Biochemist: The target is a flagellar FlbD family protein from Chryseobacterium: MIELLEIHGNPIELNINEIRRYRGTDSPKNGTWIEMNSGTEFRVFESFEEVDEKVEEQKRKATLTNK

The starting nanobody, numbered sequentially along its chain, is: DVQLVESGGGSVQAGGSLRLSCAASGRTSSIDVSAWFRQAPGKEREFVVAIHWKTGLTSYADSVKGRFTISVDNAKDTVYLQMNSLKPEDTAVYYCAAYILSPEDRRYSIYWGLGTQVTVSS

Predicted structure:
């Protein structure tokens, strides 16, 4: 699980295994779009780089737990 | 911790303007997002606007788009809300909020000011 901040100020927890994709926009002021496997979409304040860092950190923690 | 103090509230006639300020102190460099919320009597607190300090990304509630503008002054650790074309339905206590991500638990902490009253008369 990672926590992100929706653009209307609602903290949300997302399961990284259920994230289909995430992308930045053409403008750095537009944050990140996140699509879930369900088709649900979120727009968050975090930049693409911040989202990517949180996802990769969570993947690393999951790998250590599975060893 | 961060402390938030709102100012600039008051009474104004419909169509008028007010500018709210939210002065932050304490761990102000840790603030990721600042926001304004409002609460009218008998209603739940509602989102008005937010701004990401690092990127400048803003988000406005539909009811205030085109009338309200948020800005920040990094040198003064202060967030401003310019309210134009005010309507009686904008009457509420306006609260400043700050969101700080804790690296230890990866959760946002939300800090609130005490609020400032805005009253718009018809």
């Amino acid at each position: 699980m990672i926590e992100l901040l929706e653009i209307h100020g609602n903290p949300i927890e997302l399961n990284i295994n259920e994230i289909r994709r995430y992308r930045g926009t053409d403008s750095p002021k537009n944050g990140t779009w996140i699509e879930m496997n369900s088709g649900t979409e979120f727009r968050v304040f975090e930049s693409f780089e911040e989202v990517d860092e949180k996802v990769e950190e969570q993947k690393r923690k999951a790998t250590l737990t599975n060893k | 911790d961060v402390q938030l103090v709102e100012s600039g509230g008051g009474s104004v006639q419909a169509g008028g303007s007010l500018r709210l300020s939210c002065a932050a102190s304490g761990r102000t460099s840790s603030i990721d997002v600042s926001a304004w919320f409002r609460q009218a009597p008998g209603k739940e607190r509602e989102f008005v606007v937010a701004i990401h300090w690092k990127t400048g990304l803003t988000s406005y509630a539909d009811s205030v788009k085109g009338r309200f503008t948020i800005s920040v002054d990094n040198a003064k650790d202060t967030v401003y809300l310019q309210m134009n074309s005010l309507k009686p339905e904008d009457t509420a206590v306006y609260y400043c909020a700050a969101y700080i991500l804790s690296p230890e638990d990866r959760r946002y902490s939300i800090y609130w000011g005490l609020g400032t009253q805005v009253t718009v008369s018809s």

Structural biologist: All structures and binding outcomes here are computational predictions, not measurements.

Biochemist: The first step is Y99D, in the binder's CDR3. The tyrosine rests against target L5 and G9 and hydrogen-bonds to the G9 backbone. What would you expect?

Structural biologist: Weaker binding, likely, so the starting design remains the current lead. The variant cannot be placed reliably, but a short, charged aspartate probably suits that leucine poorly.

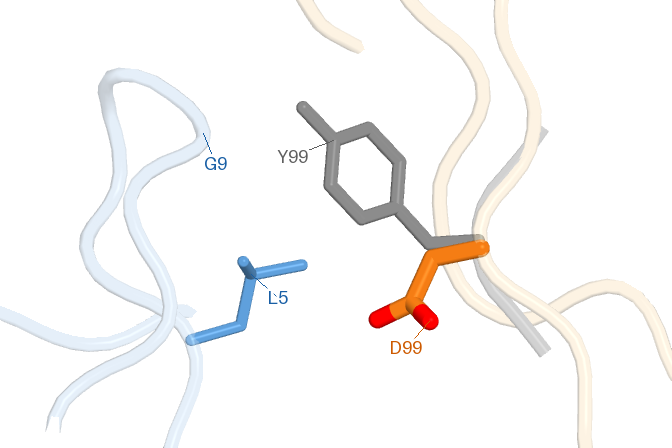
Y99D laid onto the earlier pose near target L5 and G9, with the old side chain gray, the new orange and target residues blue. Only one of the repeated predictions is pictured each time, with dashes for its possible hydrogen bonds; only those that persist from model to model count as bonds in the text.

Biochemist: Binder Y108, also in CDR3, contacts target E3, L4, L5 and P11, hydrogen-bonding to E46 and, through its backbone, to E3. How does Y108F fare?

Structural biologist: About equally in the prediction, so it is not kept. Its position on the target is uncertain, leaving the hydroxyl's value unclear.

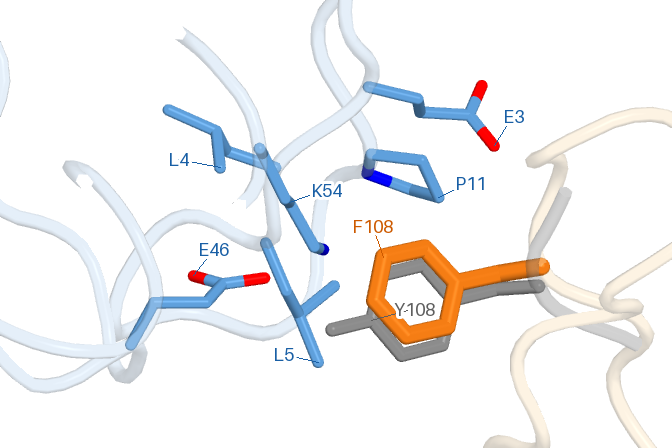
Y108F with target E3, L4, L5, P11 and E46.

Biochemist: In CDR3, L101 grazes target K54, while R107 forms salt bridges with target E3 and E13. Is the L101W, R107K variant predicted to bind more strongly?

Structural biologist: Yes, it appears to bind much more strongly, and it becomes the current lead. Lysine preserves the salt bridges, while tryptophan lies against target E3 and K54. The broad ring may cover their aliphatic stems, though neither substitution is tested alone.

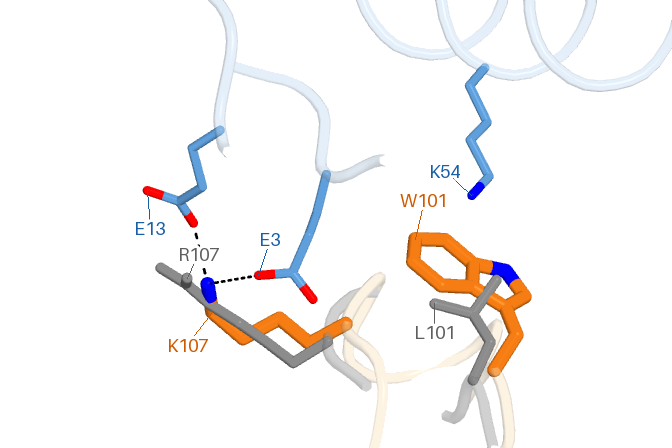
L101W and R107K with target E3, E13 and K54.

Biochemist: Binder Y108 now touches target E3, L4 and L5 and still bonds to E3 and E46. Which way does Y108W move binding?

Structural biologist: Upward: predicted binding improves, and we carry it forward. Tryptophan keeps those interactions and adds close contact with target P11 and E46. Its larger ring probably fills the site better while still offering a hydrogen-bond donor.

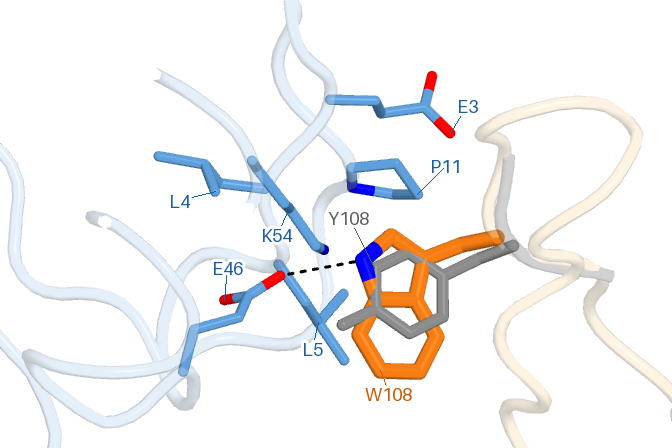
Y108W with target E3, L4, L5, P11 and E46.

Biochemist: Binder H52, in CDR2, leans on target F45; E104 and D105, in CDR3, make no lasting contact. Your verdict on H52D, E104R and D105S together?

Structural biologist: Neither help nor hindrance, by the prediction, so the current lead stays. Aspartate still meets F45, and the other two remain uninvolved. Binder K54 gains a salt bridge to target E50 while binder K107 fits less closely against E3, changes that may offset each other.

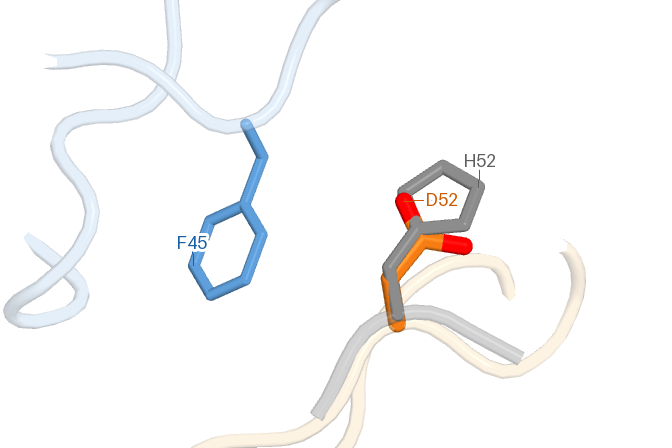
H52D beside target F45.

Biochemist: The binder's own K54, in CDR2, has no consistent target partner in the current lead. What would you expect from K54R?

Structural biologist: Roughly unchanged predicted binding, and it is not adopted. Arginine finds no partner either, which probably explains it, although binder K107 again loosens against target E3.

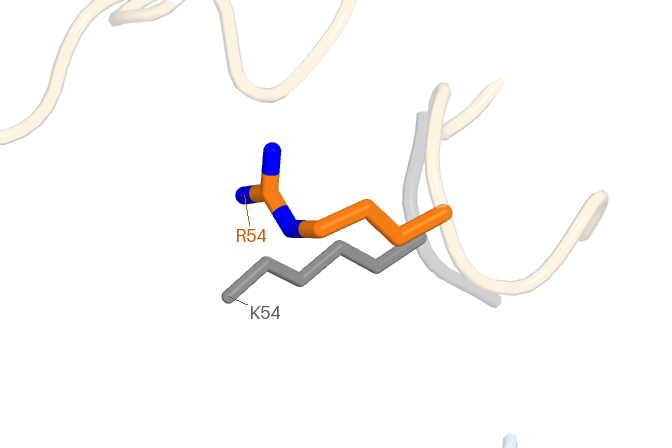
Binder K54R, with no target residue close enough to draw.

Biochemist: Next come S59G, Y99M and R106F. S59, in CDR2, hydrogen-bonds to target H8 and the I7 backbone; Y99 holds L5 and G9; R106, in CDR3, touches the similarly charged target K61. How does this variant fare?

Structural biologist: Worse in the model, so it is dropped. Phenylalanine reaches target I2, K54, E57 and Q58, and binder framework residues F37 and F47 meet G9. But glycine forfeits the serine's hydrogen bonds, and methionine keeps the L5 and G9 contacts without the backbone bond. Those losses may outweigh the gains.

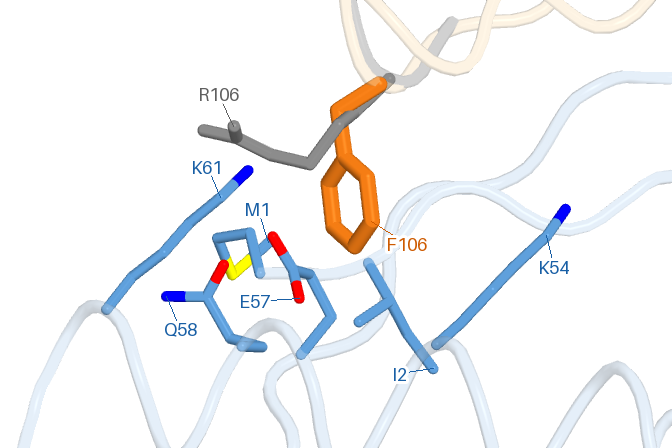
R106F with target I2, K54, E57, Q58 and K61.

Biochemist: Binder S109, in CDR3, makes no sustained target contact. Is S109D predicted to bind more strongly?

Structural biologist: No, it appears comparable, and the current lead stands. Aspartate also stays clear of the target, so its charge presumably matters little.

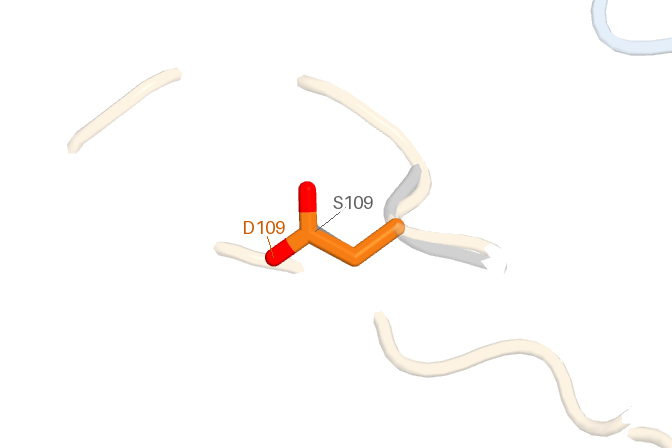
S109D, with no target residue close enough to draw.

Biochemist: Binder V33, in CDR1, touches target L5 and F45, and R106 sits by K61. Which direction does binding take with V33M and R106H?

Structural biologist: Sharply downward in the prediction, so both are discarded. Methionine retains the valine's partners and histidine hydrogen-bonds to K61, but binder A50 loses target F45 and binder W108 loses P11. The longer methionine may crowd this patch, though the pair cannot be separated.

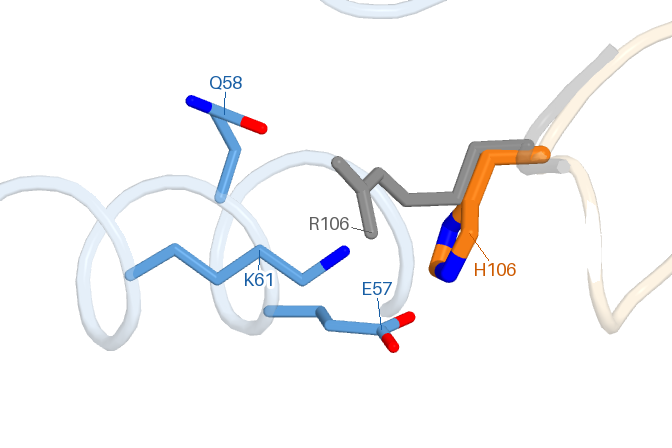
R106H with target E57, Q58 and K61.

Biochemist: In CDR2, A50 and L57 both contact target F45, while binder K54 is unengaged. Do A50P, K54R and L57W together help or hinder?

Structural biologist: They are predicted to help, and all three enter the current lead. Proline stays on F45, and tryptophan spreads across target I7, S27, P28, K29 and F45. Binder F47 gains G9, although binder S59 lets go of I7 and H8. R54 remains unengaged and was neutral alone, so the gain probably comes from the tryptophan's wider coverage, the proline, or both.

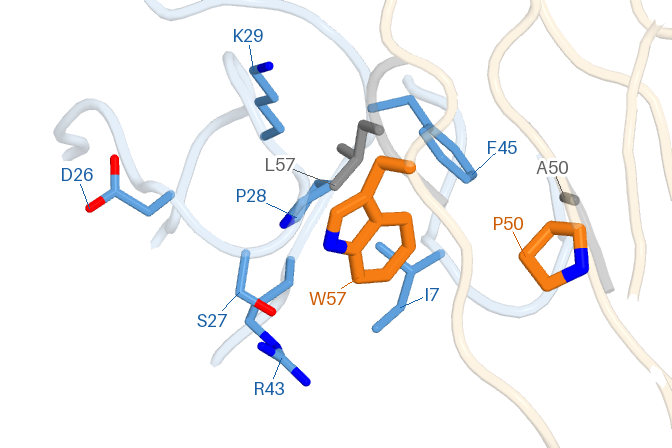
L57W and A50P with target I7, S27, P28, K29 and F45.

Biochemist: Binder W57 now spans target I7, F45 and the S27 to K29 loop. What would you expect from W57F?

Structural biologist: Much weaker predicted binding, so tryptophan stays. Phenylalanine keeps I7 and F45 but trades that stretch of loop for target N30 and R43. Being aromatic is apparently not enough; the larger ring seems needed to bridge these surfaces.

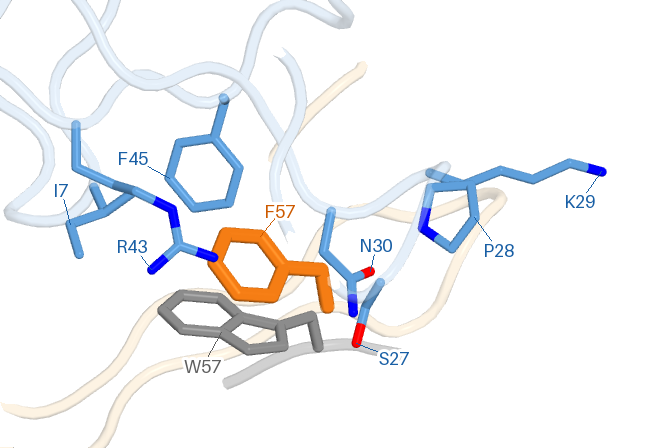
W57F with target I7, S27, P28, K29, N30, R43 and F45.

Biochemist: Binder H52 adjoins target F45, and W108 covers E3, L4, L5, P11 and E46. How does H52Q with W108F fare?

Structural biologist: Far worse, as modelled, and it is set aside. Glutamine still touches F45, but phenylalanine loses E46 entirely, hydrogen bond included. That fits a preference for tryptophan, though H52Q may share the blame.

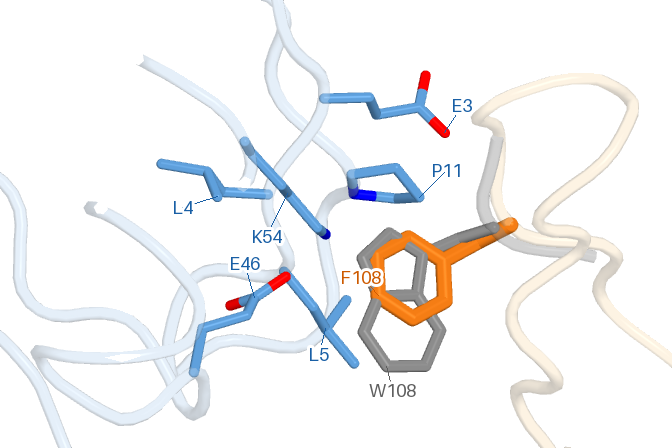
W108F with target E3, L4, L5, P11 and E46.

Biochemist: Take V33H, W57T and Y99F. Binder V33 touches target L5 and F45, W57 links I7 and F45 with the P28 loop, and Y99 bonds to G9. Is predicted binding stronger?

Structural biologist: No, it appears far weaker, and none is retained. There is no dependable bound structure to inspect. Losing the large ring at 57 is a plausible cause, but a more polar residue at 33 or the missing hydroxyl at 99 could contribute.

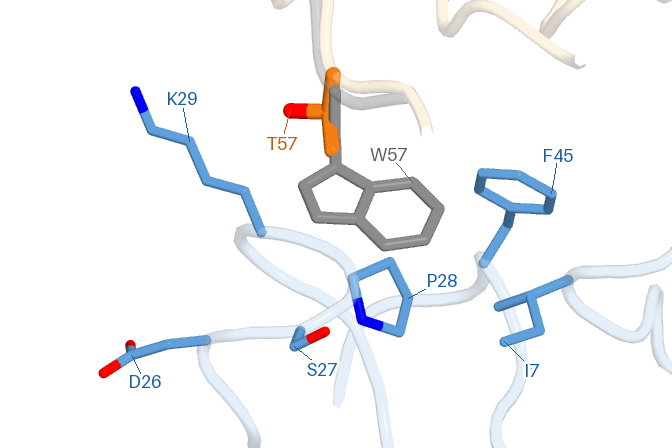
W57T laid onto the earlier pose near target I7, S27, P28, K29 and F45.

Biochemist: Binder V33 and Y99 share target L5, and R106 neighbours K61. Which way does binding go with V33R, Y99R and R106W?

Structural biologist: Steeply downward, by the prediction, leaving the current lead in place. The model settles on no clear arrangement. I suspect long, charged arginines suit the nonpolar L5 and F45 patch badly, but the substitutions are not isolated.

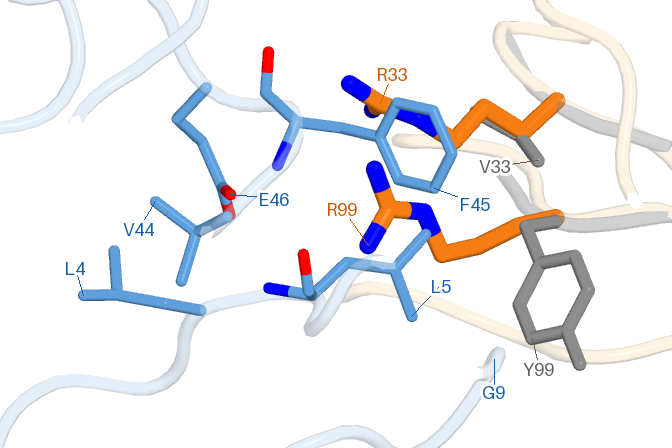
V33R and Y99R laid onto the earlier pose near target L5, G9 and F45.

Biochemist: Your verdict on P50L, R106V and W108Y? Binder P50 meets target F45, R106 meets K61, and W108 stretches from E3 to P11 and E46.

Structural biologist: A large predicted hindrance, so they are not kept. Leucine adds target H8, valine only brushes E3 and K61, and tyrosine keeps the hydrogen bonds but loses close packing with P11 and E46. Binder R54 gains a salt bridge to E50 and S59 bonds to I7 again, yet binder V33, F47 and T55 lose F45, G9 and K29, respectively. Looser overall packing may be responsible.

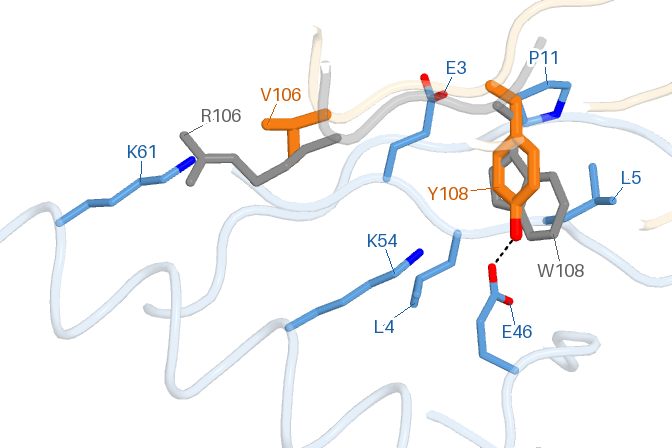
W108Y and R106V with target E3, L4, L5, P11, E46 and K61.

Biochemist: Binder K107 pairs with target E3 and E13. What would you expect from K107F?

Structural biologist: I would expect much weaker binding, so lysine stays. Phenylalanine forms no salt bridges and scarcely reaches E3, while binder R106 slips off K61. These glutamates appear to need a positive partner.

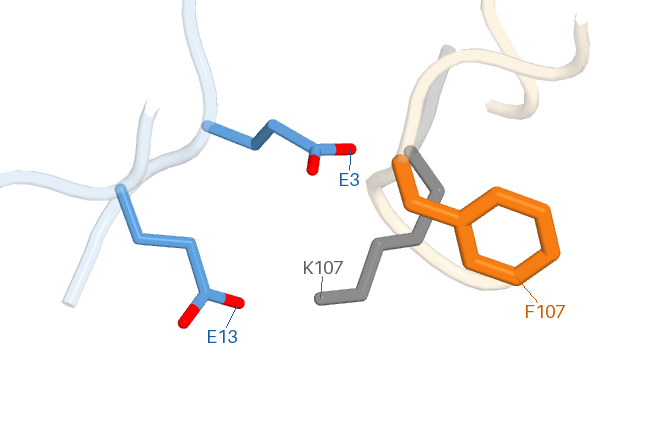
K107F with target E3 and E13.

Biochemist: Binder W101 lies against target E3 and K54, and W108 covers E3 through L5, P11 and E46. How does W101R with W108I fare?

Structural biologist: Far worse in the prediction, and it is rejected. Its bound geometry is unresolved, but removing both broad rings probably sacrifices much of CDR3's contact surface.

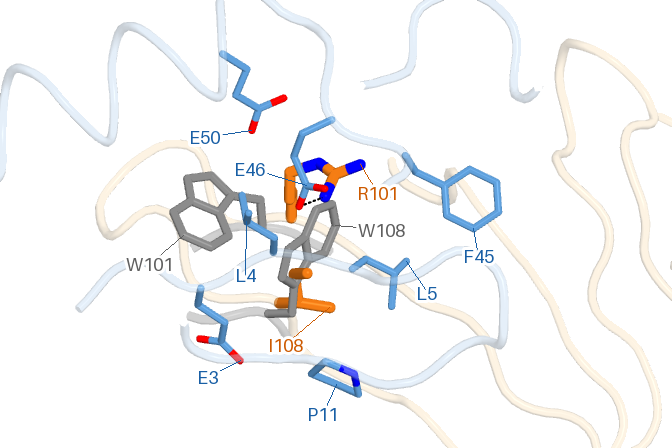
W101R and W108I with target E3, L4, L5, P11 and E46.

Biochemist: Which design is best overall?

Structural biologist: The one carrying A50P, K54R, L57W, L101W, R107K and Y108W. It has a confidently modelled interface and is predicted to bind far better than the start.

Its sequence is: DVQLVESGGGSVQAGGSLRLSCAASGRTSSIDVSAWFRQAPGKEREFVVPIHWRTGWTSYADSVKGRFTISVDNAKDTVYLQMNSLKPEDTAVYYCAAYIWSPEDRKWSIYWGLGTQVTVSS

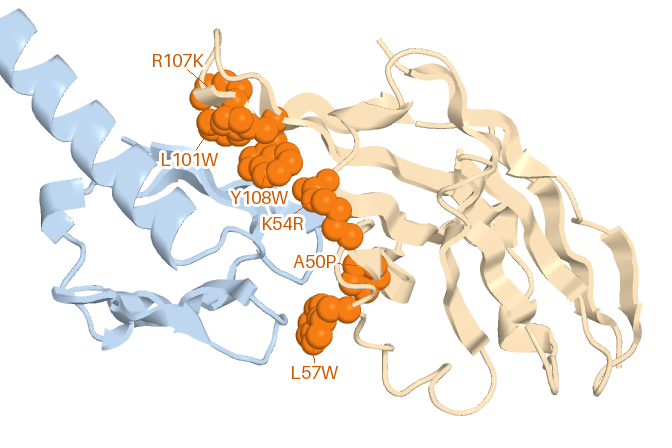
The final complex, target pale blue and binder pale orange, with side chains that differ from the start as orange spheres.

Biochemist: What does this target want from a binder?

Structural biologist: The predictions favor broad aromatic surfaces and a well-placed positive charge. The clearest cases are tryptophan at binder 57, bridging target I7, F45 and the P28 loop; tryptophan at 108, covering L5 and P11 while bonding to E46; and a cation such as lysine at 107, facing E3 and E13. Tyrosine at 99 suits L5 and the G9 backbone.

With less certainty, since they changed only in combinations, the predictions favor tryptophan at 101 and compact, nonpolar residues at 33 and 50, against target F45. Changes at binder 54 and 109 make little predicted difference. Avoid smaller rings at 57 or 108, charge beside target L5, and loss of the positive charge at 107.